The binder covered a surface of the ribonuclease P protein component from Dermabacteraceae made up of an exposed β-strand edge, a neighbouring hydrophobic patch and an arginine-rich helix. Nothing was measured at the bench: all structures and outcomes here came from computational prediction.

Target sequence: MRWARHRLHTGDEFRAVTRGGVRSARSHVVVHLSLLSQGGDAPRVGFVVSKKIGNAVVRNRVTRRLREIVRPHLGTFPPGSAIVLRALPGIDEQPFAALRADVDAALAAAERKLSRRREDA

Starting minibinder, 67 residues: QVIEVTDAELDQILELIRQAYLNDDDDDDDVEIIVWFFEDGDSEYVLVVVIDKNGNPRPFYFRLRDQ

The binder's second strand paired with the target's strand edge, V35 and F37 forming backbone hydrogen bonds to target F47 and V45. From that strand, I34 and W36 rested against target F14, and F38 against target H6 and R44. On the binder's helix, D7, D11 and E15 formed salt bridges with target R67, R64 and R59, respectively. This design was the first lead.

## Candidate 1: D7H+F38Y

Under D7H+F38Y, the interface was predicted to become weaker, and the starting design remained the lead. In the binder's helix, histidine replaced the salt bridge to target R67 with a hydrogen bond. On the second strand, tyrosine kept target R44 but exchanged H6 for W3, while binder L22 stopped packing against target K51. Losing the charge pair may have mattered, though the two changes were not separated.

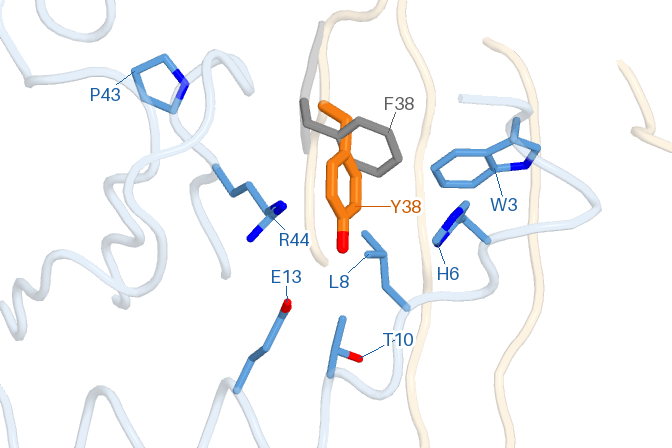
F38Y, with the old side chain gray, the new one orange and target residues, including W3, H6 and R44, blue. Here and below, any dashes link polar atoms that lie close in one sampled model; the description keeps to bonds found in a majority of the models.

## Candidate 2: D28Q+W36Y

In comparison to the current lead, the binder carrying D28Q+W36Y showed a large loss of predicted affinity and was dropped. No reliable bound arrangement emerged. Loop residue D28 had only grazed target K51, whereas W36 had spread across target F14, V84 and the strand edge. The smaller ring at 36 was therefore the likelier cause.

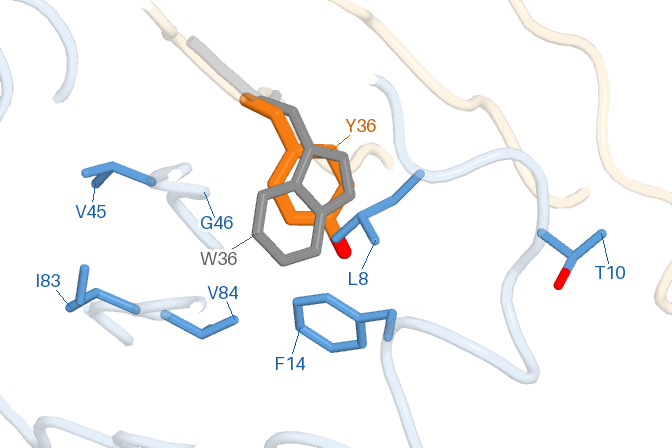
W36Y near target F14, V45, G46 and V84.

## Candidate 3: V35G+E44D

Versus the current lead, V35G+E44D was predicted to bind far worse and was rejected. The binder could not be placed with confidence. Glycine can still make the backbone bond to target F47, but its flexibility tends to destabilize strands. Shortening E44, on the third strand, may also have strained its salt bridges to target R67 and R71.

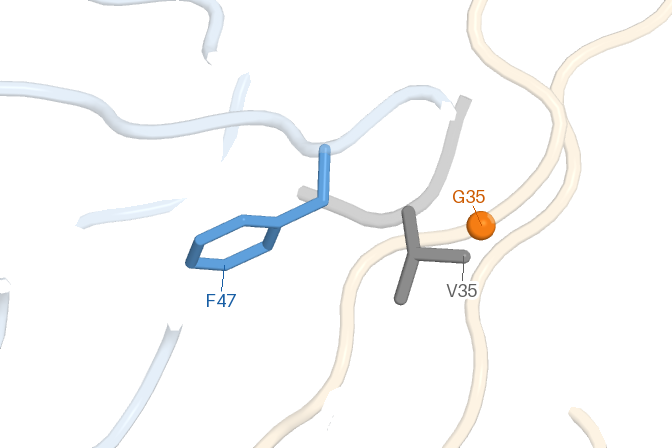
V35G beside target F47.

## Candidate 4: I34V+P57T

Under I34V+P57T, the modelled interface became stronger, and both changes were carried forward. Valine, branched and suited to strands like isoleucine, kept the contacts with target F14, G46 and V48. Position 57 only brushed target G11 before and after, and binder V49 lost its contact with target T10. These contacts did not explain the gain; removing proline may have helped the binder's fourth strand.

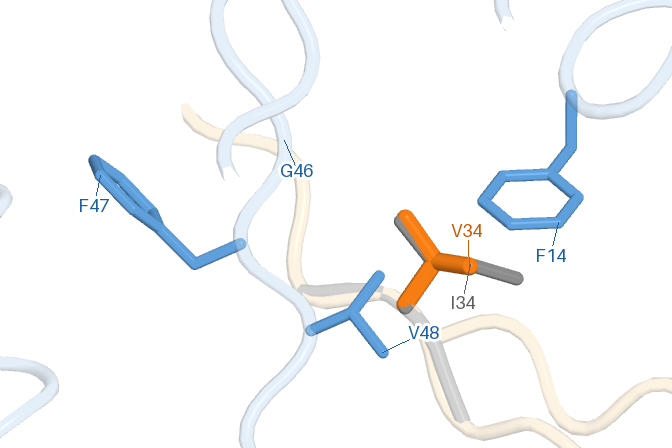
I34V among target F14, G46, F47 and V48.

## Candidate 5: W36N

Compared with the current lead, the W36N binder showed a steep drop in computed affinity and was discarded. It had no dependable bound position. Tryptophan had covered target F14, R44, V45, G46 and V84, a patch that small, polar asparagine probably could not fill. This single change supported the earlier suspicion about W36Y.

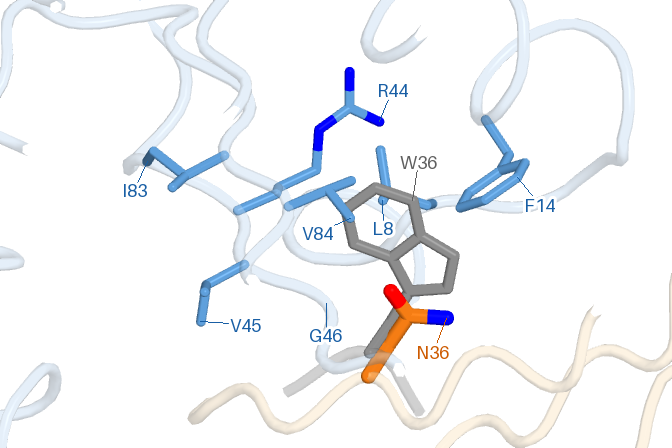
W36N near target F14, R44, G46 and V84.

## Candidate 6: V2I+V46L

Against the current lead, V2I+V46L was predicted to bind better, and it became the new lead. Neither valine had touched the target consistently. Now I2, near the binder's N terminus, reached target W3, and L46, on the third strand, reached target R67. Binder V35, W36 and F37 added packing against target F47, T10 and R71, respectively, although binder E44 lost its salt bridge to R67. Slightly larger hydrophobic side chains plausibly closed gaps.

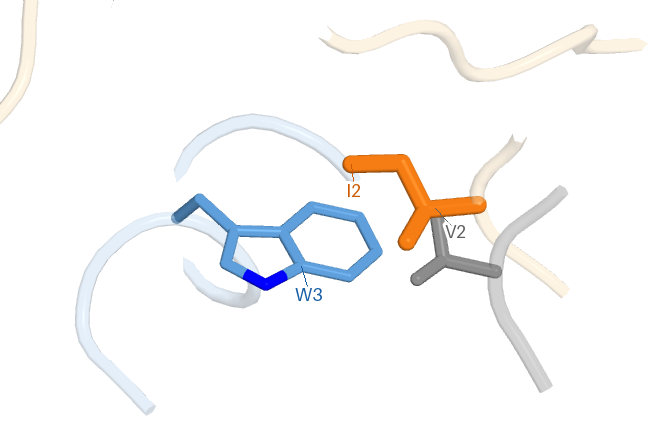
V2I beside target W3.

## Candidate 7: V49N+Y61Q

With V49N+Y61Q, the interface was expected to weaken, so neither change was kept. On the third strand, V49 lay against target T10 in the current lead, and asparagine made a hydrogen bond there instead. On the fourth, glutamine kept tyrosine's contact with target W3 but not R7. Binder L46 also left target R67. The new polar bond, competing with water, may not have repaid the lost packing.

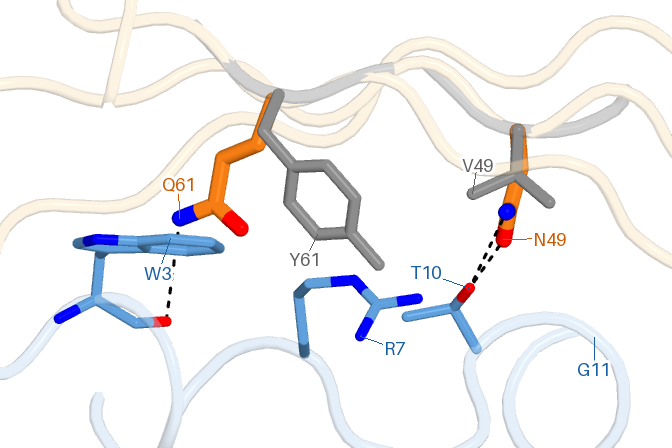
V49N+Y61Q with target W3, R7, T10 and G11.

## Candidate 8: D24W

In comparison to the current lead, the binder carrying D24W gained predicted affinity and took its place. The loop aspartate had scarcely reached target K51, whereas tryptophan lay against both K51 and R59. Lysine and arginine have long hydrocarbon stems and cationic tips, both good partners for an aromatic ring, which may explain the gain. Binder D7 also gained packing with target R64, while binder R18 lost a hydrogen bond to target T63.

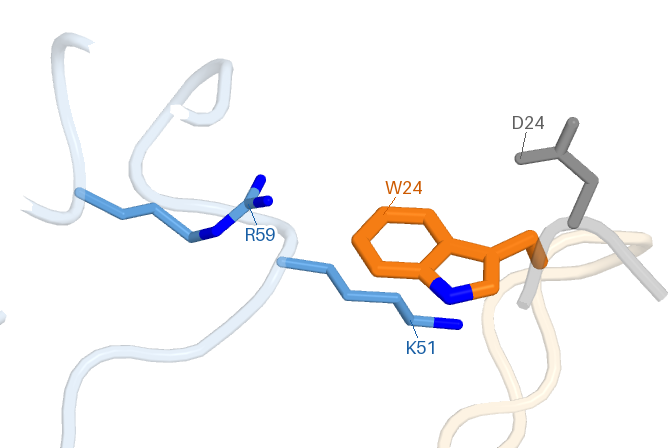
D24W with target K51 and R59.

## Candidate 9: E32I+F38E

Versus the current lead, E32I+F38E bound far worse in the prediction and was set aside. No convincing complex was found. Both changes lay on the second strand, where E32 had touched target F14 and paired with R86, and F38 had leaned on target R44. Isoleucine removed a charge and glutamate removed a ring; either could have been responsible.

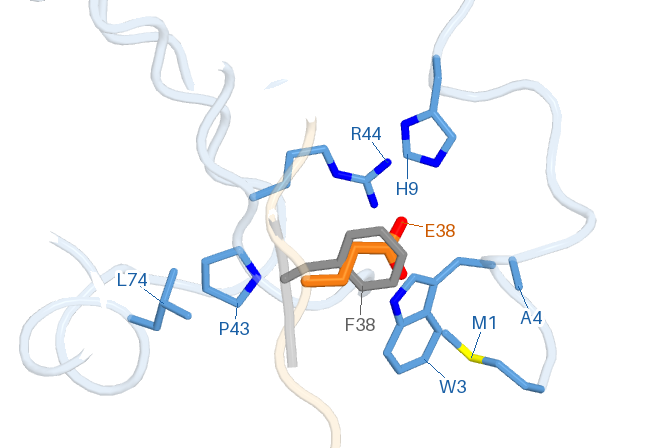
F38E, laid onto the earlier design's pose, near target W3, P43 and R44.

## Candidate 10: D11A+V34A

Under D11A+V34A, the computed interface became much weaker, and the lead stood. The binding geometry was uncertain. Helix residue D11 had touched target N60 and paired with R64, while V34 had fitted against target F14, G46 and V48. Alanine offered neither the charge nor the bulk, so both regions may have suffered.

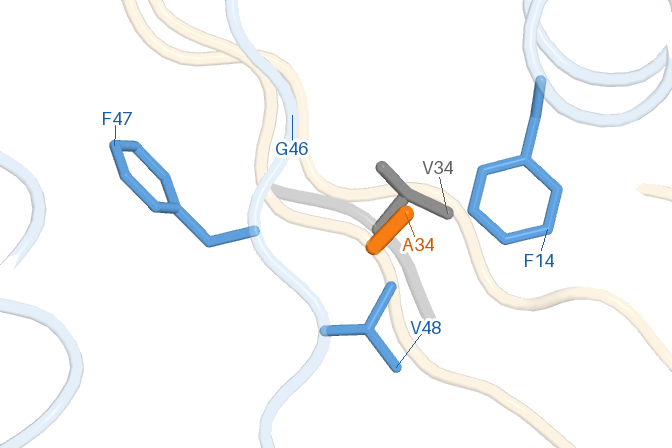
V34A among target F14, G46, F47 and V48.

## Candidate 11: F38E+Y61N

Relative to the current lead, the F38E+Y61N binder showed a large loss of expected affinity and was not retained. Its placement was unreliable. By then Y61 only skimmed target W3, so losing the F38 ring from target R44 seemed the likelier cause, although asparagine could also have unsettled the fourth strand.

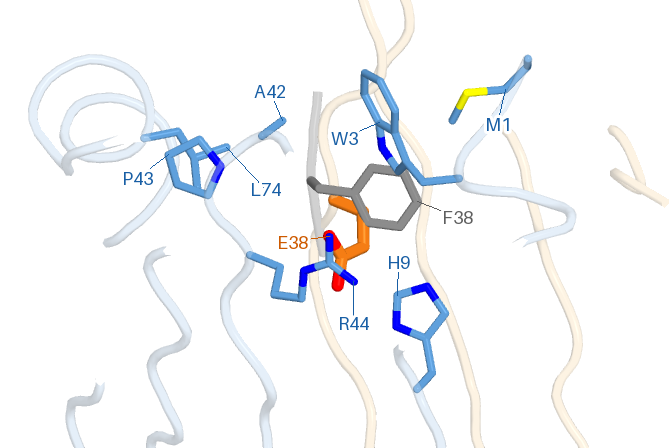
F38E, superimposed on the earlier design's pose, near target W3, R44 and L74.

## Candidate 12: R18W

Versus the current lead, R18W was predicted to bind about equally well and was not adopted. Helix residue R18 had lain against target R59, despite their like charges, and hydrogen-bonded to target N60. Tryptophan kept the packing and removed the repulsion, but that hydrogen bond disappeared, as did the salt bridge from binder E15 to R59. Benefits and costs may have cancelled.

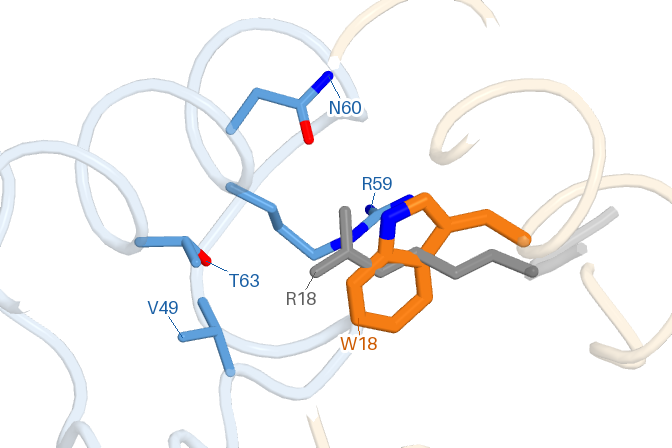
R18W near target R59, N60 and T63.

## Candidate 13: F38E+L47T

Under F38E+L47T, the interface was predicted to become far weaker, and the pair was dropped. Here E38 still touched target R44 and hydrogen-bonded to target W3. On the third strand, T47 brushed target W3 and T10, where leucine had made no lasting contact. However, binder W24 and E44 lost packing against target K51 and R71, respectively, suggesting a disturbance beyond the changed sites.

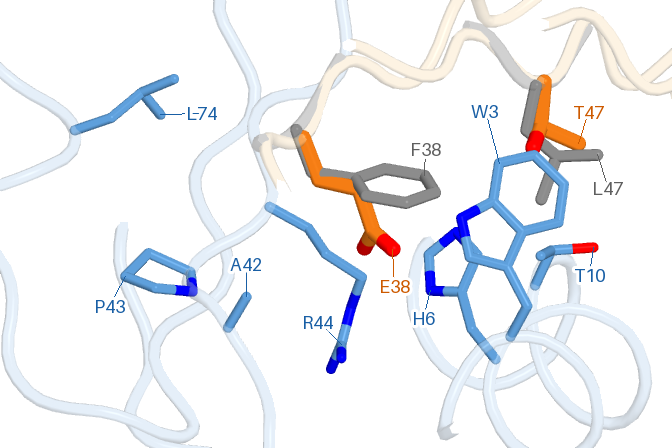
F38E+L47T with target W3, T10 and R44.

## Candidate 14: E15L+F38E

Compared with the current lead, the binder carrying E15L+F38E showed a sharp fall in modelled affinity and was rejected. No trustworthy bound structure resulted. Helix residue E15 had touched target A56 and formed a salt bridge with R59, which leucine could not make. That loss may have compounded the removal of the ring at 38.

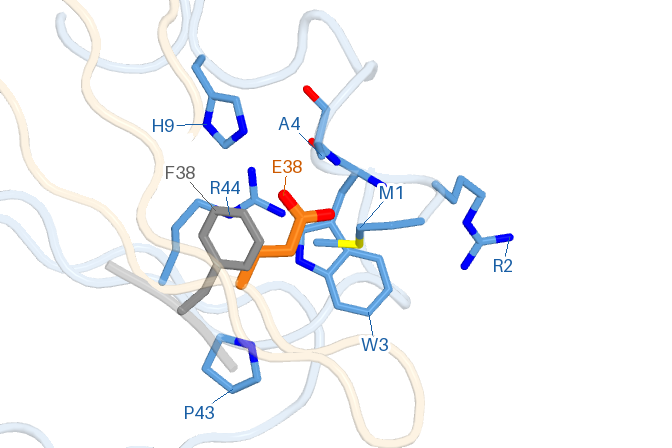
F38E, placed on the earlier design's pose, near target R2, W3 and R44.

## Candidate 15: F38E

Against the current lead, F38E alone was predicted to bind far worse and was discarded. Again the binder could not be positioned reliably. This isolated the change shared by several earlier pairs: it was damaging by itself. Although glutamate might seem a natural partner for target R44, the site apparently favored a ring against the arginine over an opposite charge.

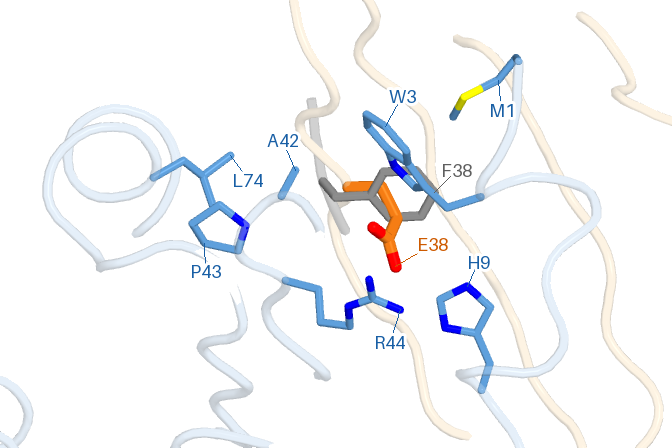
F38E, overlaid on the earlier design's pose, near target A42, P43 and R44.

## Candidate 16: V35M+F38R

With V35M+F38R, the modelled interface became much weaker, leaving the lead unchanged. Methionine preserved the backbone bond and packing with target F47 and also reached T63. Arginine at 38 left target R44 for W3, perhaps through charge repulsion, and binder E15 lost its salt bridge to target R59. This fitted a preference for phenylalanine at 38, though methionine could have contributed.

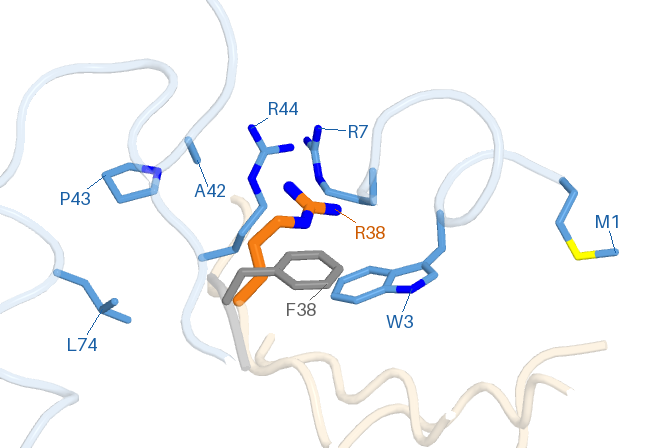
F38R near target W3, R7 and R44.

## Candidate 17: D7E

In comparison to the current lead, the D7E binder showed a large loss of predicted affinity and was not kept. Glutamate preserved the helix's salt bridge to target R67, but lost the packing against R64 and came close to negatively charged target E68. Binder N23 also lost its backbone hydrogen bond with target K51. The extra methylene probably carried the charge into a repulsive setting.

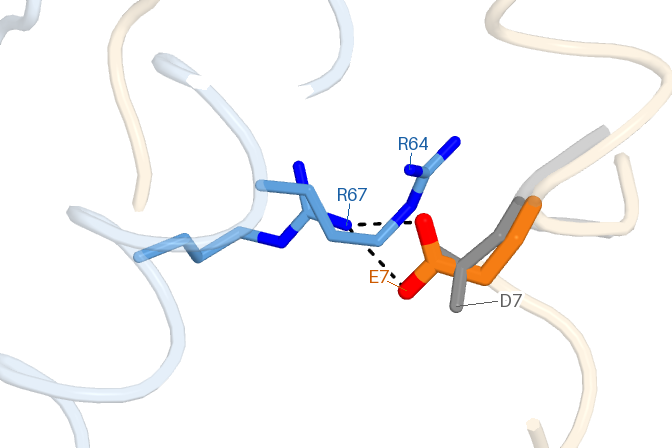
D7E beside target R64 and R67.

## Candidate 18: N23P

Versus the current lead, N23P was expected to bind worse and was set aside. Proline kept this loop position's backbone hydrogen bond with target K51, but binder W24 lost its packing against that lysine, and binder D26 lost its backbone hydrogen bond to it. Proline's restricted geometry may have reshaped the loop at its neighbours' expense.

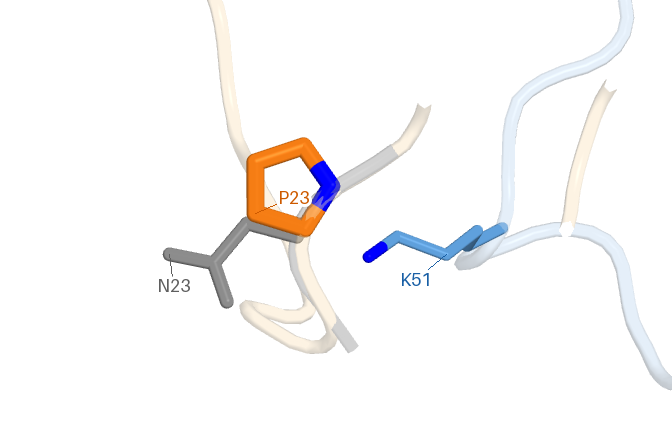
N23P beside target K51.

## The resulting design

The best design was candidate 8, which carried V2I+D24W+I34V+V46L+P57T. It was predicted to bind far better than the starting design, with a confidently modelled interface.

Final sequence: QIIEVTDAELDQILELIRQAYLNWDDDDDDVEIVVWFFEDGDSEYLLVVVIDKNGNTRPFYFRLRDQ

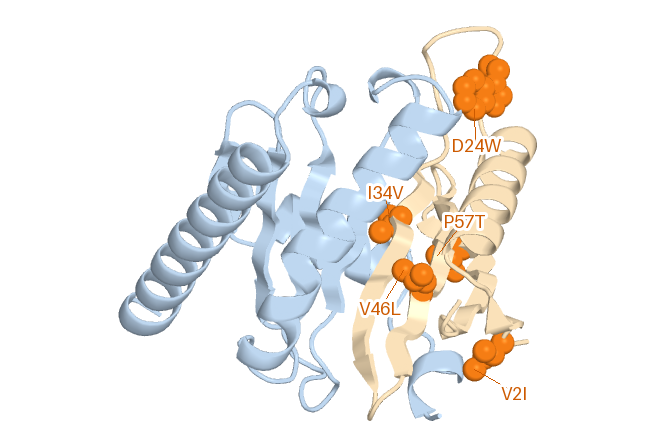
The whole final complex, with the target pale blue, the binder pale orange and side chains that differ from the start as orange spheres.

## What this target wants

The predictions favored a binder strand paired with target V45 and F47 through V35 and F37, and furnished with hydrophobic side chains: a branched residue at 34, tryptophan at 36 over target F14 and V84, and phenylalanine at 38 against target R44. Single changes supported W36 and F38 directly. The gains from I34V+P57T and V2I+V46L could be credited only to the pairs.

Around that strand, the favored design matched binder D7, D11, E15, E32 and E44 with target R67, R64, R59, R86 and R71, respectively. Length mattered at 7, where aspartate was preferred to glutamate. Yet a basic surface did not call for acids everywhere: aromatic rings fared better at binder 24, against target K51 and R59, and at 38.

The predictions argued against a small polar residue at binder 36, a charge at 38 and proline at 23. Less directly, paired changes warned against glycine in the pairing strand, polar replacements at 49 and 61, and removing the acids that met the target's arginines.